The target was a DUF4406 domain-containing protein from Flavobacteriaceae, and the site was a patch of its helices and loops where aromatic side chains lay among charged and polar ones. The binder was an antibody Fv. Every structure and outcome here was computed, and none was measured.

Target sequence: MKQKIYIAGKVTGLPPEEVAAKFATTCARVAMEGLEPISPIEVVNNPEAEWNSAMKQCLNALMKCDAVLAMPCYEQSRGAKVELWLSFNLSIPVFFELEELKQWNNSRQPTQ

Starting design: VH: EVQLVQSGAEVKKPGASVKVSCKASGYTFKRYNIHWVRQAPGQGLEWIGGIILLFLEPIYRRKFQGRVTMTADTSTSTVYMELSSLRSEDTAVYYCARDRGGGLDYWGQGTLVTVSS VL: DVQVTQSPSSLSASVGDRVTITCRSSQSLSLSETINLLSWYLHKPGKAPQLLIYEASVRHSGVPDRFSGSGSGTDFTLTISSLQPEDFATYYCMQSINNLRTFGQGTKVEIK

In silico complex, binder last:
């Protein structure tokens, strides 16, 4: 079963094309490692969603994930910070670099 | 190379306080949490509490609530644990350890705290 | 509070033996379908503890292949397939569910 990786980053207040490109690139890199990326853009699937409703959907999705990958833009996102705070409090692994996530993923494989 | 270096041994009287430091190096300090674990003579390992460094937010085992304070100085990459109202049963080796939710992967060398009359 | 109990409290073994230590939790340690928040440590007198296994079954970097972890939910096992002289130590499991940590009482592995 593929591990689910929640992608935390800033969505609100950014140009839609910039948001789409950043998340798509990160999701593709996560997928290349044999992991299932979970994007808040796909989870909410509504650029006009009210913040509380979008946040509830994202938190529900996060609760089903095995780890979080935080993009640098998380620092400017109230929603991403809430997700990270919850992840730390629930012991959900949080990675700030793709290389750390790759190392974590590799450590889960049996040695031949 | 990840390192956690703790302050030196302390001898205290009952009722006093002790403050142990833990200086981190070799990684991005705020990205990992720091926990404190102690071992009293003849006993197993006992978790005291930890601090979520990204938010500077501590959580303590209920047993220590009201007697322990965990703080950090991000400019020096140092975490502090202060234990007050010391009793003889607080005599132990105190360890700091790094955590990202997958376990305590790197540990300090330990700090012996002796509480004697 | 979540309780964890190790078995046995101590054992005597020879170099080359297979050693099995169990850890039982009073509550499920499942974070997700694939992640259980149980870790194993090795502790020798005068030294800091060392992480062996995290997430029930994942070897920490640099840990020899003879160490393996298994189990899920409430029942977990650490196995040393062929005991080496440096493996005589006290072993601890630790749970990390609910933003808390609880160590088992320890299992002392002694040379016979």
């Amino acid at each position: 079963m593929k591990q689910k990786i929640y992608i935390a980053g800033k969505v609100t207040g950014l140009p839609p094309e910039e948001v789409a490109a950043k998340f798509a690139t990160t999701c593709a890199r996560v997928a290349m490692e044999g992991l299932e990326p979970i994007s808040p853009i796909e989870v909410v699937n509504n650029p006009e969603a009210e913040w509380n409703s979008a946040m509830k959907q994202c938190l529900n999705a996060l609760m089903k994930c095995d780890a979080v990958l935080a993009m640098p833009c998380y620092e400017q996102s109230r929603g991403a910070k809430v997700e990270l705070w919850l992840s730390f409090n629930l012991s959900i692994p949080v990675f700030f670099e793709l290389e750390e996530l790759k190392q974590w993923n590799n450590s889960r494989q049996p040695t031949q | 190379e990840v390192q956690l270096v703790q302050s030196g041994a302390e001898v205290k009287k009952p009722g006093a306080s002790v403050k142990v430091s833990c200086k981190a190096s070799g990684y991005t300090f705020k990205r990992y949490n720091i926990h404190w674990v102690r071992q009293a003579p003849g006993q197993g390992l006992e978790w005291i509490g930890g601090i979520i460094l990204l938010f500077l937010e501590p959580i303590y085992r209920r047993k220590f609530q009201g007697r322990v304070t965990m703080t950090a100085d991000t400019s020096t990459s140092t975490v502090y644990m202060e234990l007050s109202s010391l009793r003889s049963e607080d005599t132990a080796v105190y360890y700091c350890a790094r955590d990202r939710g997958g376990g305590l992967d790197y540990w300090g060398q330990g700090t012996l705290v002796t509480v004697s009359s | 509070d979540v309780q964890v109990t190790q078995s046995p409290s101590s054992l005597s073994a020879s170099v080359g033996d297979r050693v099995t230590i169990t850890c039982r939790s009073s509550q499920s340690l499942s974070l997700s379908e694939t992640i259980n928040l149980l870790s194993w440590y090795l502790h020798k007198p005068g030294k800091a503890p060392q992480l062996l296994i995290y997430e029930a079954s994942v070897r920490h970097s640099g840990v020899p292949d003879r160490f393996s972890g298994s189990g899920s939910g409430t029942d977990f096992t650490l196995t040393i397939s062929s005991l080496q002289p440096e493996d005589f130590a006290t072993y601890y499991c630790m749970q990390s569910i609910n933003n808390l940590r609880t160590f088992g009482q320890g299992t002392k592995v002694e040379i016979k």

Numbering ran sequentially along each chain. At the start, heavy-chain CDR-H2 lay against target L84, W85 and F88, while CDR-H1 and CDR-H3 reached target F96 and F95, respectively. The light chain met the target around D66, S91, W104 and R108. Each step edited the baseline, the best design up to that point.

The first step combined heavy-chain R100H with light-chain S96Y. The arginine had touched target F95, formed a salt bridge with E100 and hydrogen-bonded to the V94 backbone; the serine's backbone had bonded to target S91. Predicted affinity was about unchanged, and neither edit was kept. Histidine rested against target F95 and E100 without the arginine's polar links. Tyrosine preserved the bond to target S91, which required no particular side chain.

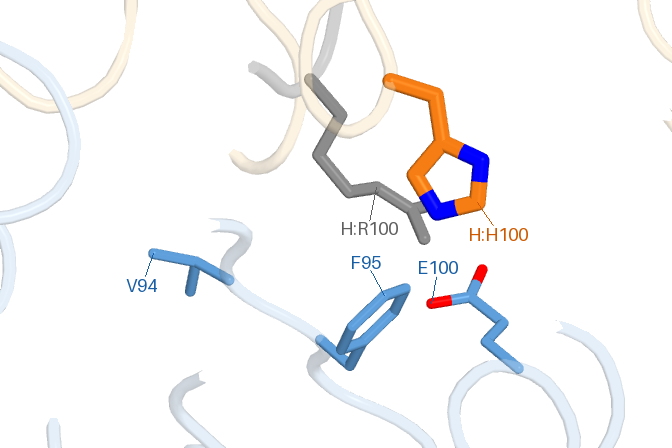
Heavy-chain R100H, with the old side chain in gray, the new one in orange, and target V94, F95 and E100 in blue. In every panel, a dashed line is a polar contact in that particular model; the discussion ignores those that don't recur across predictions.

Next came heavy-chain G102N and light-chain R101N. The glycine had made no stable contact, and the arginine had only grazed target S91. The pair came out ahead in the prediction and became the baseline. The heavy-chain asparagine brushed target P93 and W104, while the light-chain one found no lasting partner. Light-chain N99 traded its hydrogen bond to target N89 for a backbone bond to S91, and heavy-chain F55 left target F88. Such faint new contacts suggested an indirect effect, perhaps on loop shape.

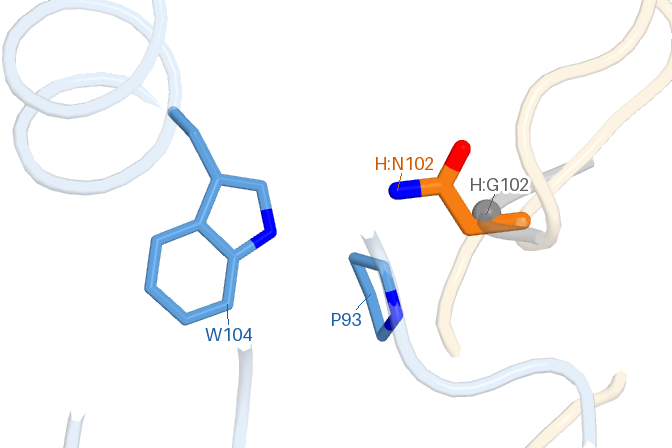
Heavy-chain G102N beside target P93 and W104.

The third step made heavy-chain R31H and F55L. The arginine had lain on target F96 and paired with E97, and the phenylalanine had covered target K81, L84 and W85. Predicted affinity fell sharply, and the edits were dropped. The antibody could not be placed reliably, so there were no new contacts to read. Loss of the salt bridge, the broad aromatic ring or both may have been responsible.

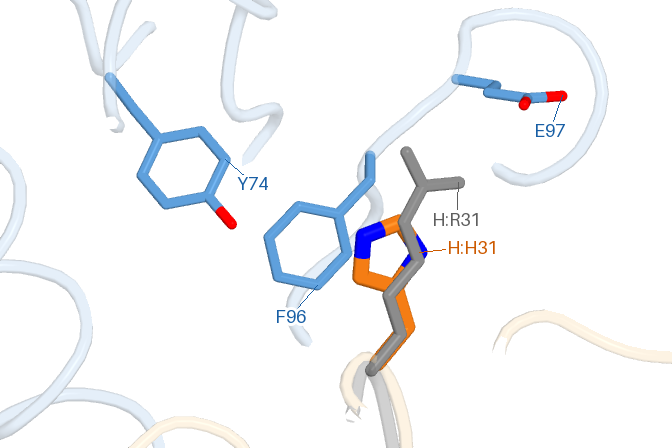
Heavy-chain R31H with target Y74, F96 and E97.

Heavy-chain R31H, facing target F96 and E97, was then paired with light-chain N99R, where asparagine had touched target N89 and bonded through its backbone to S91. This combination was predicted to impair binding and was set aside. Histidine kept target F96 but lost E97, and heavy-chain K30 gained a salt bridge to target E75. The new arginine hydrogen-bonded to target N89, yet light-chain positions 96 and 99 lost their backbone bonds to target S91, a plausible source of the cost.

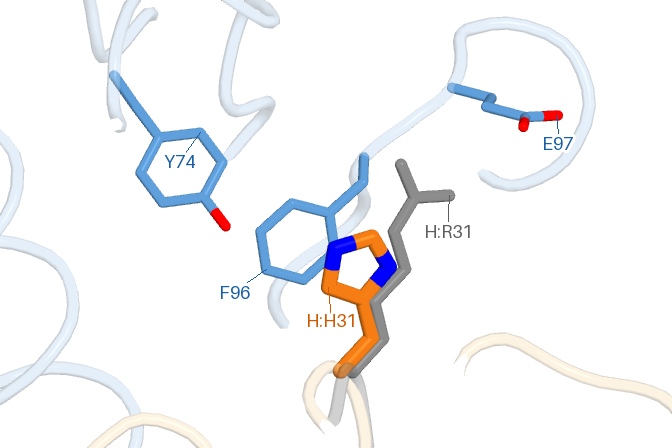
Target Y74, F96 and E97 around heavy-chain R31H.

The fifth step enlarged two residues through heavy-chain G101A and light-chain L31F. Glycine had scarcely reached target S91, and leucine had rested on target I92. The prediction hardly moved, so the baseline stood. Alanine met target P93 and phenylalanine stayed on I92. Heavy-chain Y32 and N102 gained hydrogen bonds to target E100 and S91, respectively, but heavy-chain R100 lost its salt bridge and its contact with target F95. Gains and losses may have cancelled.

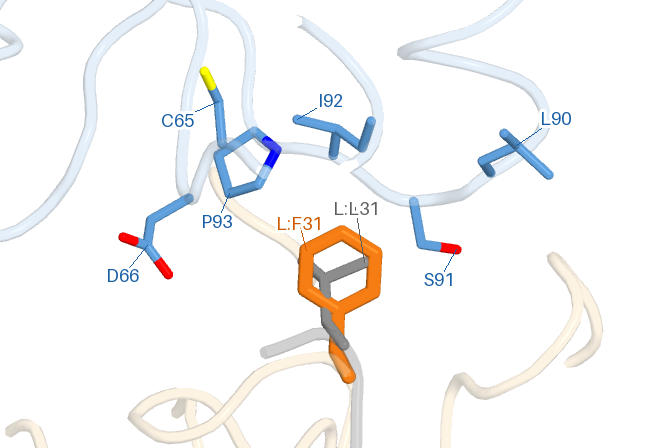
Light-chain L31F near target D66, S91 and I92.

Heavy-chain F55T and light-chain V58I followed, replacing the ring on target K81, L84 and W85 and the valine on target S107 and R108. The design came out far behind in the prediction and was discarded. No dependable binding geometry emerged. Both replacements of heavy-chain F55 had now accompanied large setbacks, suggesting that smaller side chains could not cover this largely nonpolar patch, although neither was tested alone.

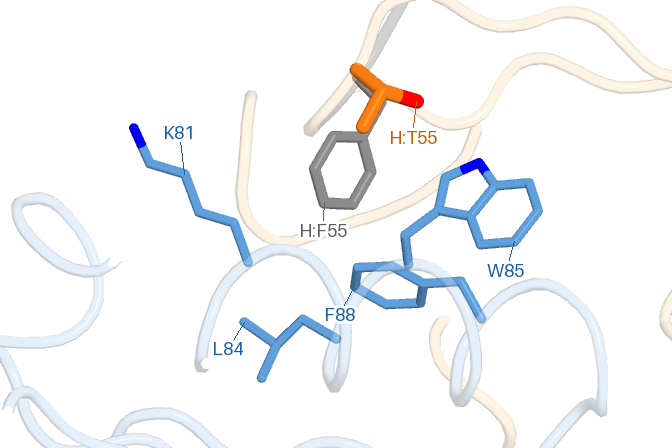
Heavy-chain F55T with target K81, L84, W85 and F88.

In the seventh step, heavy-chain R31H was joined by light-chain S32T. The arginine had engaged target F96 and E97, and the serine had hydrogen-bonded to target D66. Predicted affinity rose, and both edits entered the baseline. Threonine kept the bond and also packed against target D66, presumably helped by its extra methyl group. Histidine again held target F96 as heavy-chain K30 paired with target E75. The histidine was evidently tolerable, which cast suspicion on its earlier companions, heavy-chain F55L and light-chain N99R.

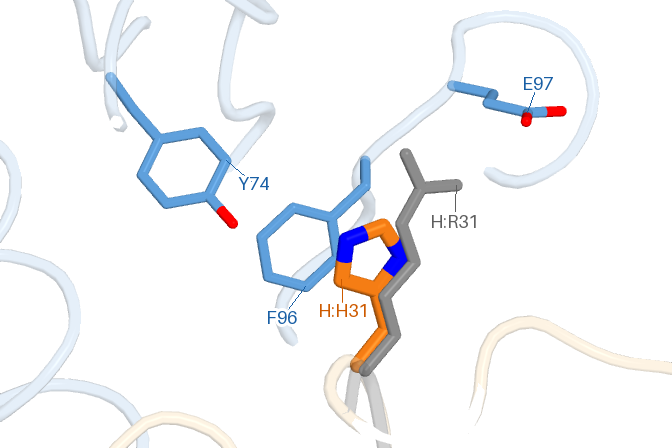
Heavy-chain R31H alongside target Y74, F96 and E97.

The eighth step changed neighbors in CDR-H3 with heavy-chain R100Y and G101A. Arginine had contacted target F95 and formed a salt bridge with E100, while glycine had skimmed target S91 and P93. Together the edits were predicted to improve binding, and they were carried forward. Tyrosine lay against target F95, and alanine lightly touched P93, F95 and W104. As with the earlier alanine edit, heavy-chain Y32 bonded to target E100 and heavy-chain N102 to the target S91 backbone. An aromatic ring may have suited this arrangement better than arginine did.

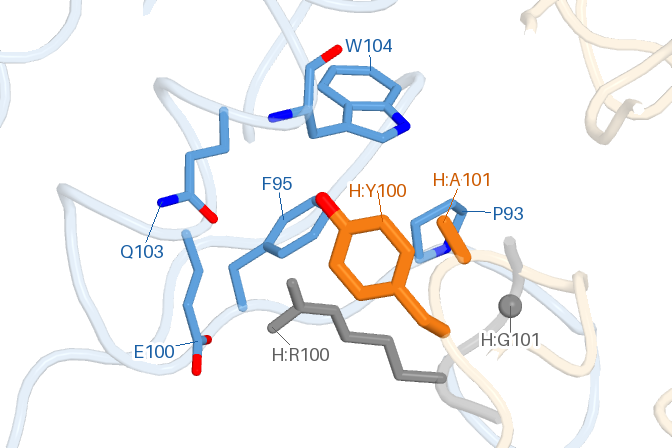
Heavy-chain R100Y and G101A near target P93, F95, E100 and W104, with the old binder overlaid on the new pose.

Heavy-chain Y32H was then tried with light-chain N101W. The tyrosine had hydrogen-bonded to target E100, whereas the asparagine had no regular partner. The edits were expected neither to help nor to hurt, and were not retained. Histidine supplied the same bond and tryptophan made no persistent contact, which probably explained the even result despite some shifts elsewhere.

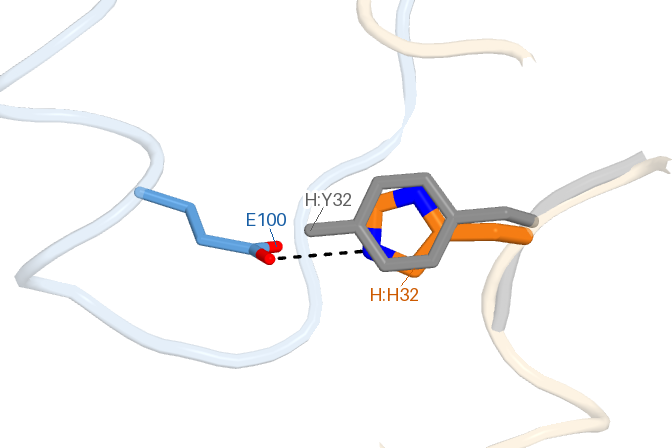
Heavy-chain Y32H and target E100.

The tenth step introduced heavy-chain E57I and light-chain V58Y. Glutamate had both touched and hydrogen-bonded to target W85, and valine had sat against target S107 and R108. Predicted affinity stayed about level, leaving the baseline in place. Isoleucine kept the packing but could not make the bond. Tyrosine retained the valine's contacts, reached target W104 and bonded to Q3, while light-chain T34 lost its backbone bond to target R108. The wider coverage may merely have repaid the lost bonds.

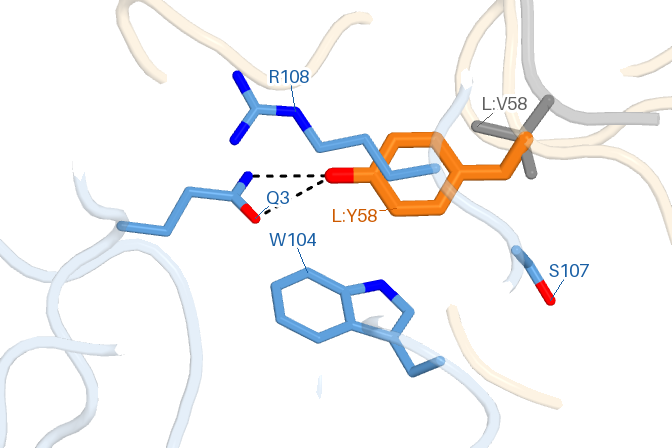
Light-chain V58Y among target Q3, W104, S107 and R108.

Two asparagines were replaced next, by heavy-chain N102E and light-chain N99I. The first had rested on target S91 and bonded to its backbone; the second had touched target N89 and used its own backbone to bond to S91. Predicted affinity fell, and both asparagines stayed. The new side chains kept the packing, but the bonds to target S91 disappeared, along with that from light-chain N98. Glutamate cannot donate a hydrogen bond as an amide can, which may have helped unravel this network.

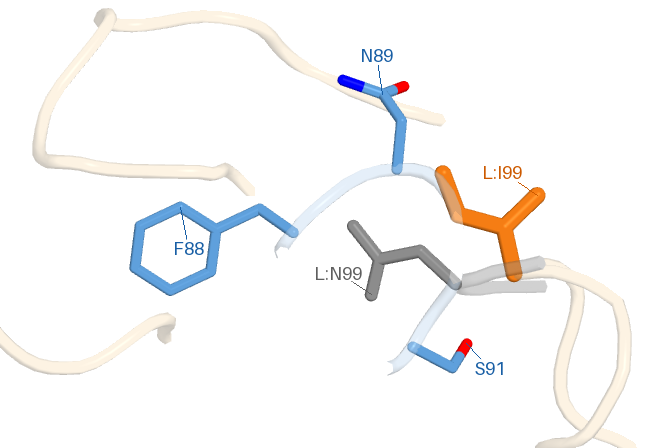
Light-chain N99I beside target F88, N89 and S91.

The twelfth step made heavy-chain N33I, at a contact with target F88, and heavy-chain N102Y, at the bond to the target S91 backbone. These edits were expected to hurt and went no further. Isoleucine still met target F88, and tyrosine spread over S91 and P93, but neither it nor light-chain N98 bonded to target S91. Added bulk seemed a poor substitute for a well-placed amide.

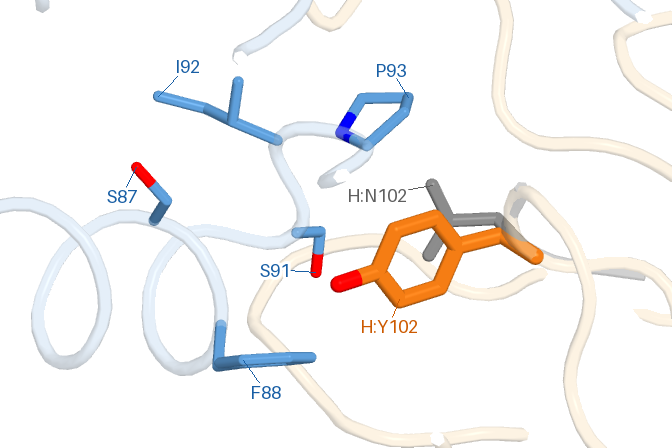
Heavy-chain N102Y near target F88, S91 and P93.

Heavy-chain H31L and N102T then replaced the histidine on target F96 and the asparagine bonded to target S91. The pair was predicted to impair binding severely, and the baseline held. Leucine and threonine kept those neighbors, but heavy-chain position 102 and light-chain N98 again lost their bonds to target S91. That recurring loss probably contributed, though the contacts did not explain why this drop was so much larger.

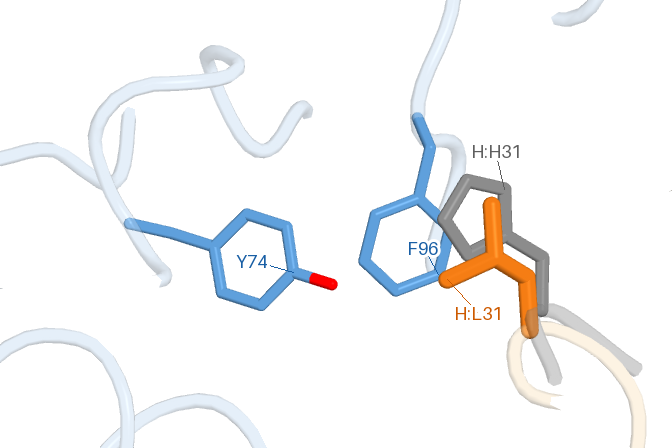
Heavy-chain H31L with target Y74 and F96.

The fourteenth step combined light-chain T32W and Y54Q. Threonine had packed against and bonded to target D66, and the framework tyrosine had just reached target W104 and S107. The variant came out behind in the prediction and was rejected. Tryptophan lay on target M63 instead, glutamine made no stable contact, and light-chain T34 lost its bonds to target Q3 and R108. The bulky ring may have displaced CDR-L1, though the framework edit could also have mattered.

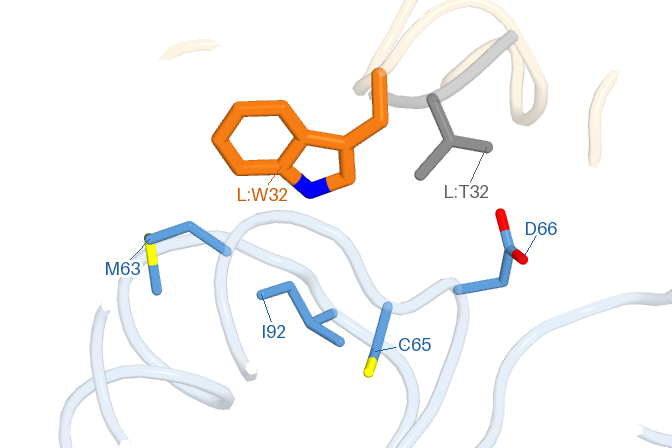
Light-chain T32W among target M63, C65, D66 and I92.

The best design was that of the eighth step, far ahead of the start in the prediction and with a confidently modelled interface. It carried heavy-chain R31H, R100Y, G101A and G102N, and light-chain S32T and R101N.

Final design: VH: EVQLVQSGAEVKKPGASVKVSCKASGYTFKHYNIHWVRQAPGQGLEWIGGIILLFLEPIYRRKFQGRVTMTADTSTSTVYMELSSLRSEDTAVYYCARDYANGLDYWGQGTLVTVSS VL: DVQVTQSPSSLSASVGDRVTITCRSSQSLSLTETINLLSWYLHKPGKAPQLLIYEASVRHSGVPDRFSGSGSGTDFTLTISSLQPEDFATYYCMQSINNLNTFGQGTKVEIK

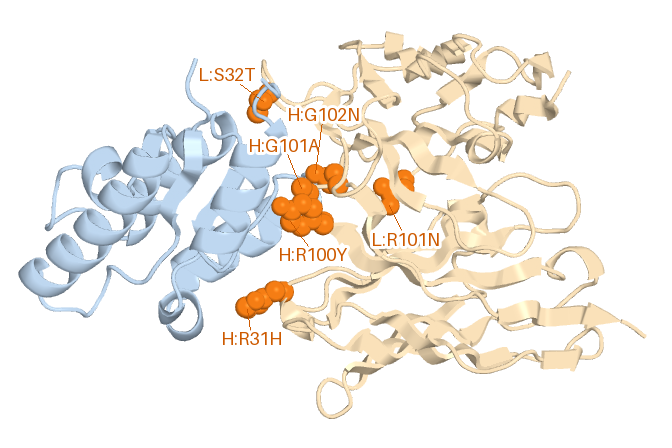
The whole final complex, with the target in pale blue, the binder in pale orange, and side chains that differ from the start as orange spheres.

The predictions favored rings on this target's nonpolar surfaces: heavy-chain F55 over target K81, L84 and W85, heavy-chain Y100 on target F95, and heavy-chain H31 on target F96. At its polar loop residues they favored compact hydrogen-bonding groups, with light-chain T32 at target D66, and heavy-chain N102 joining the backbones of light-chain S96, N98 and N99 around target S91. The original salt bridges from heavy-chain positions 31 and 100 appeared dispensable, and larger rings at light-chain positions 31, 58, 96 and 101 brought no evident gain. Because edits came in pairs, these assignments remained inferences. The changes to avoid were shrinking heavy-chain F55, putting bulk at light-chain position 32, and replacing heavy-chain N102 or light-chain N99 at the expense of hydrogen bonds to target S91.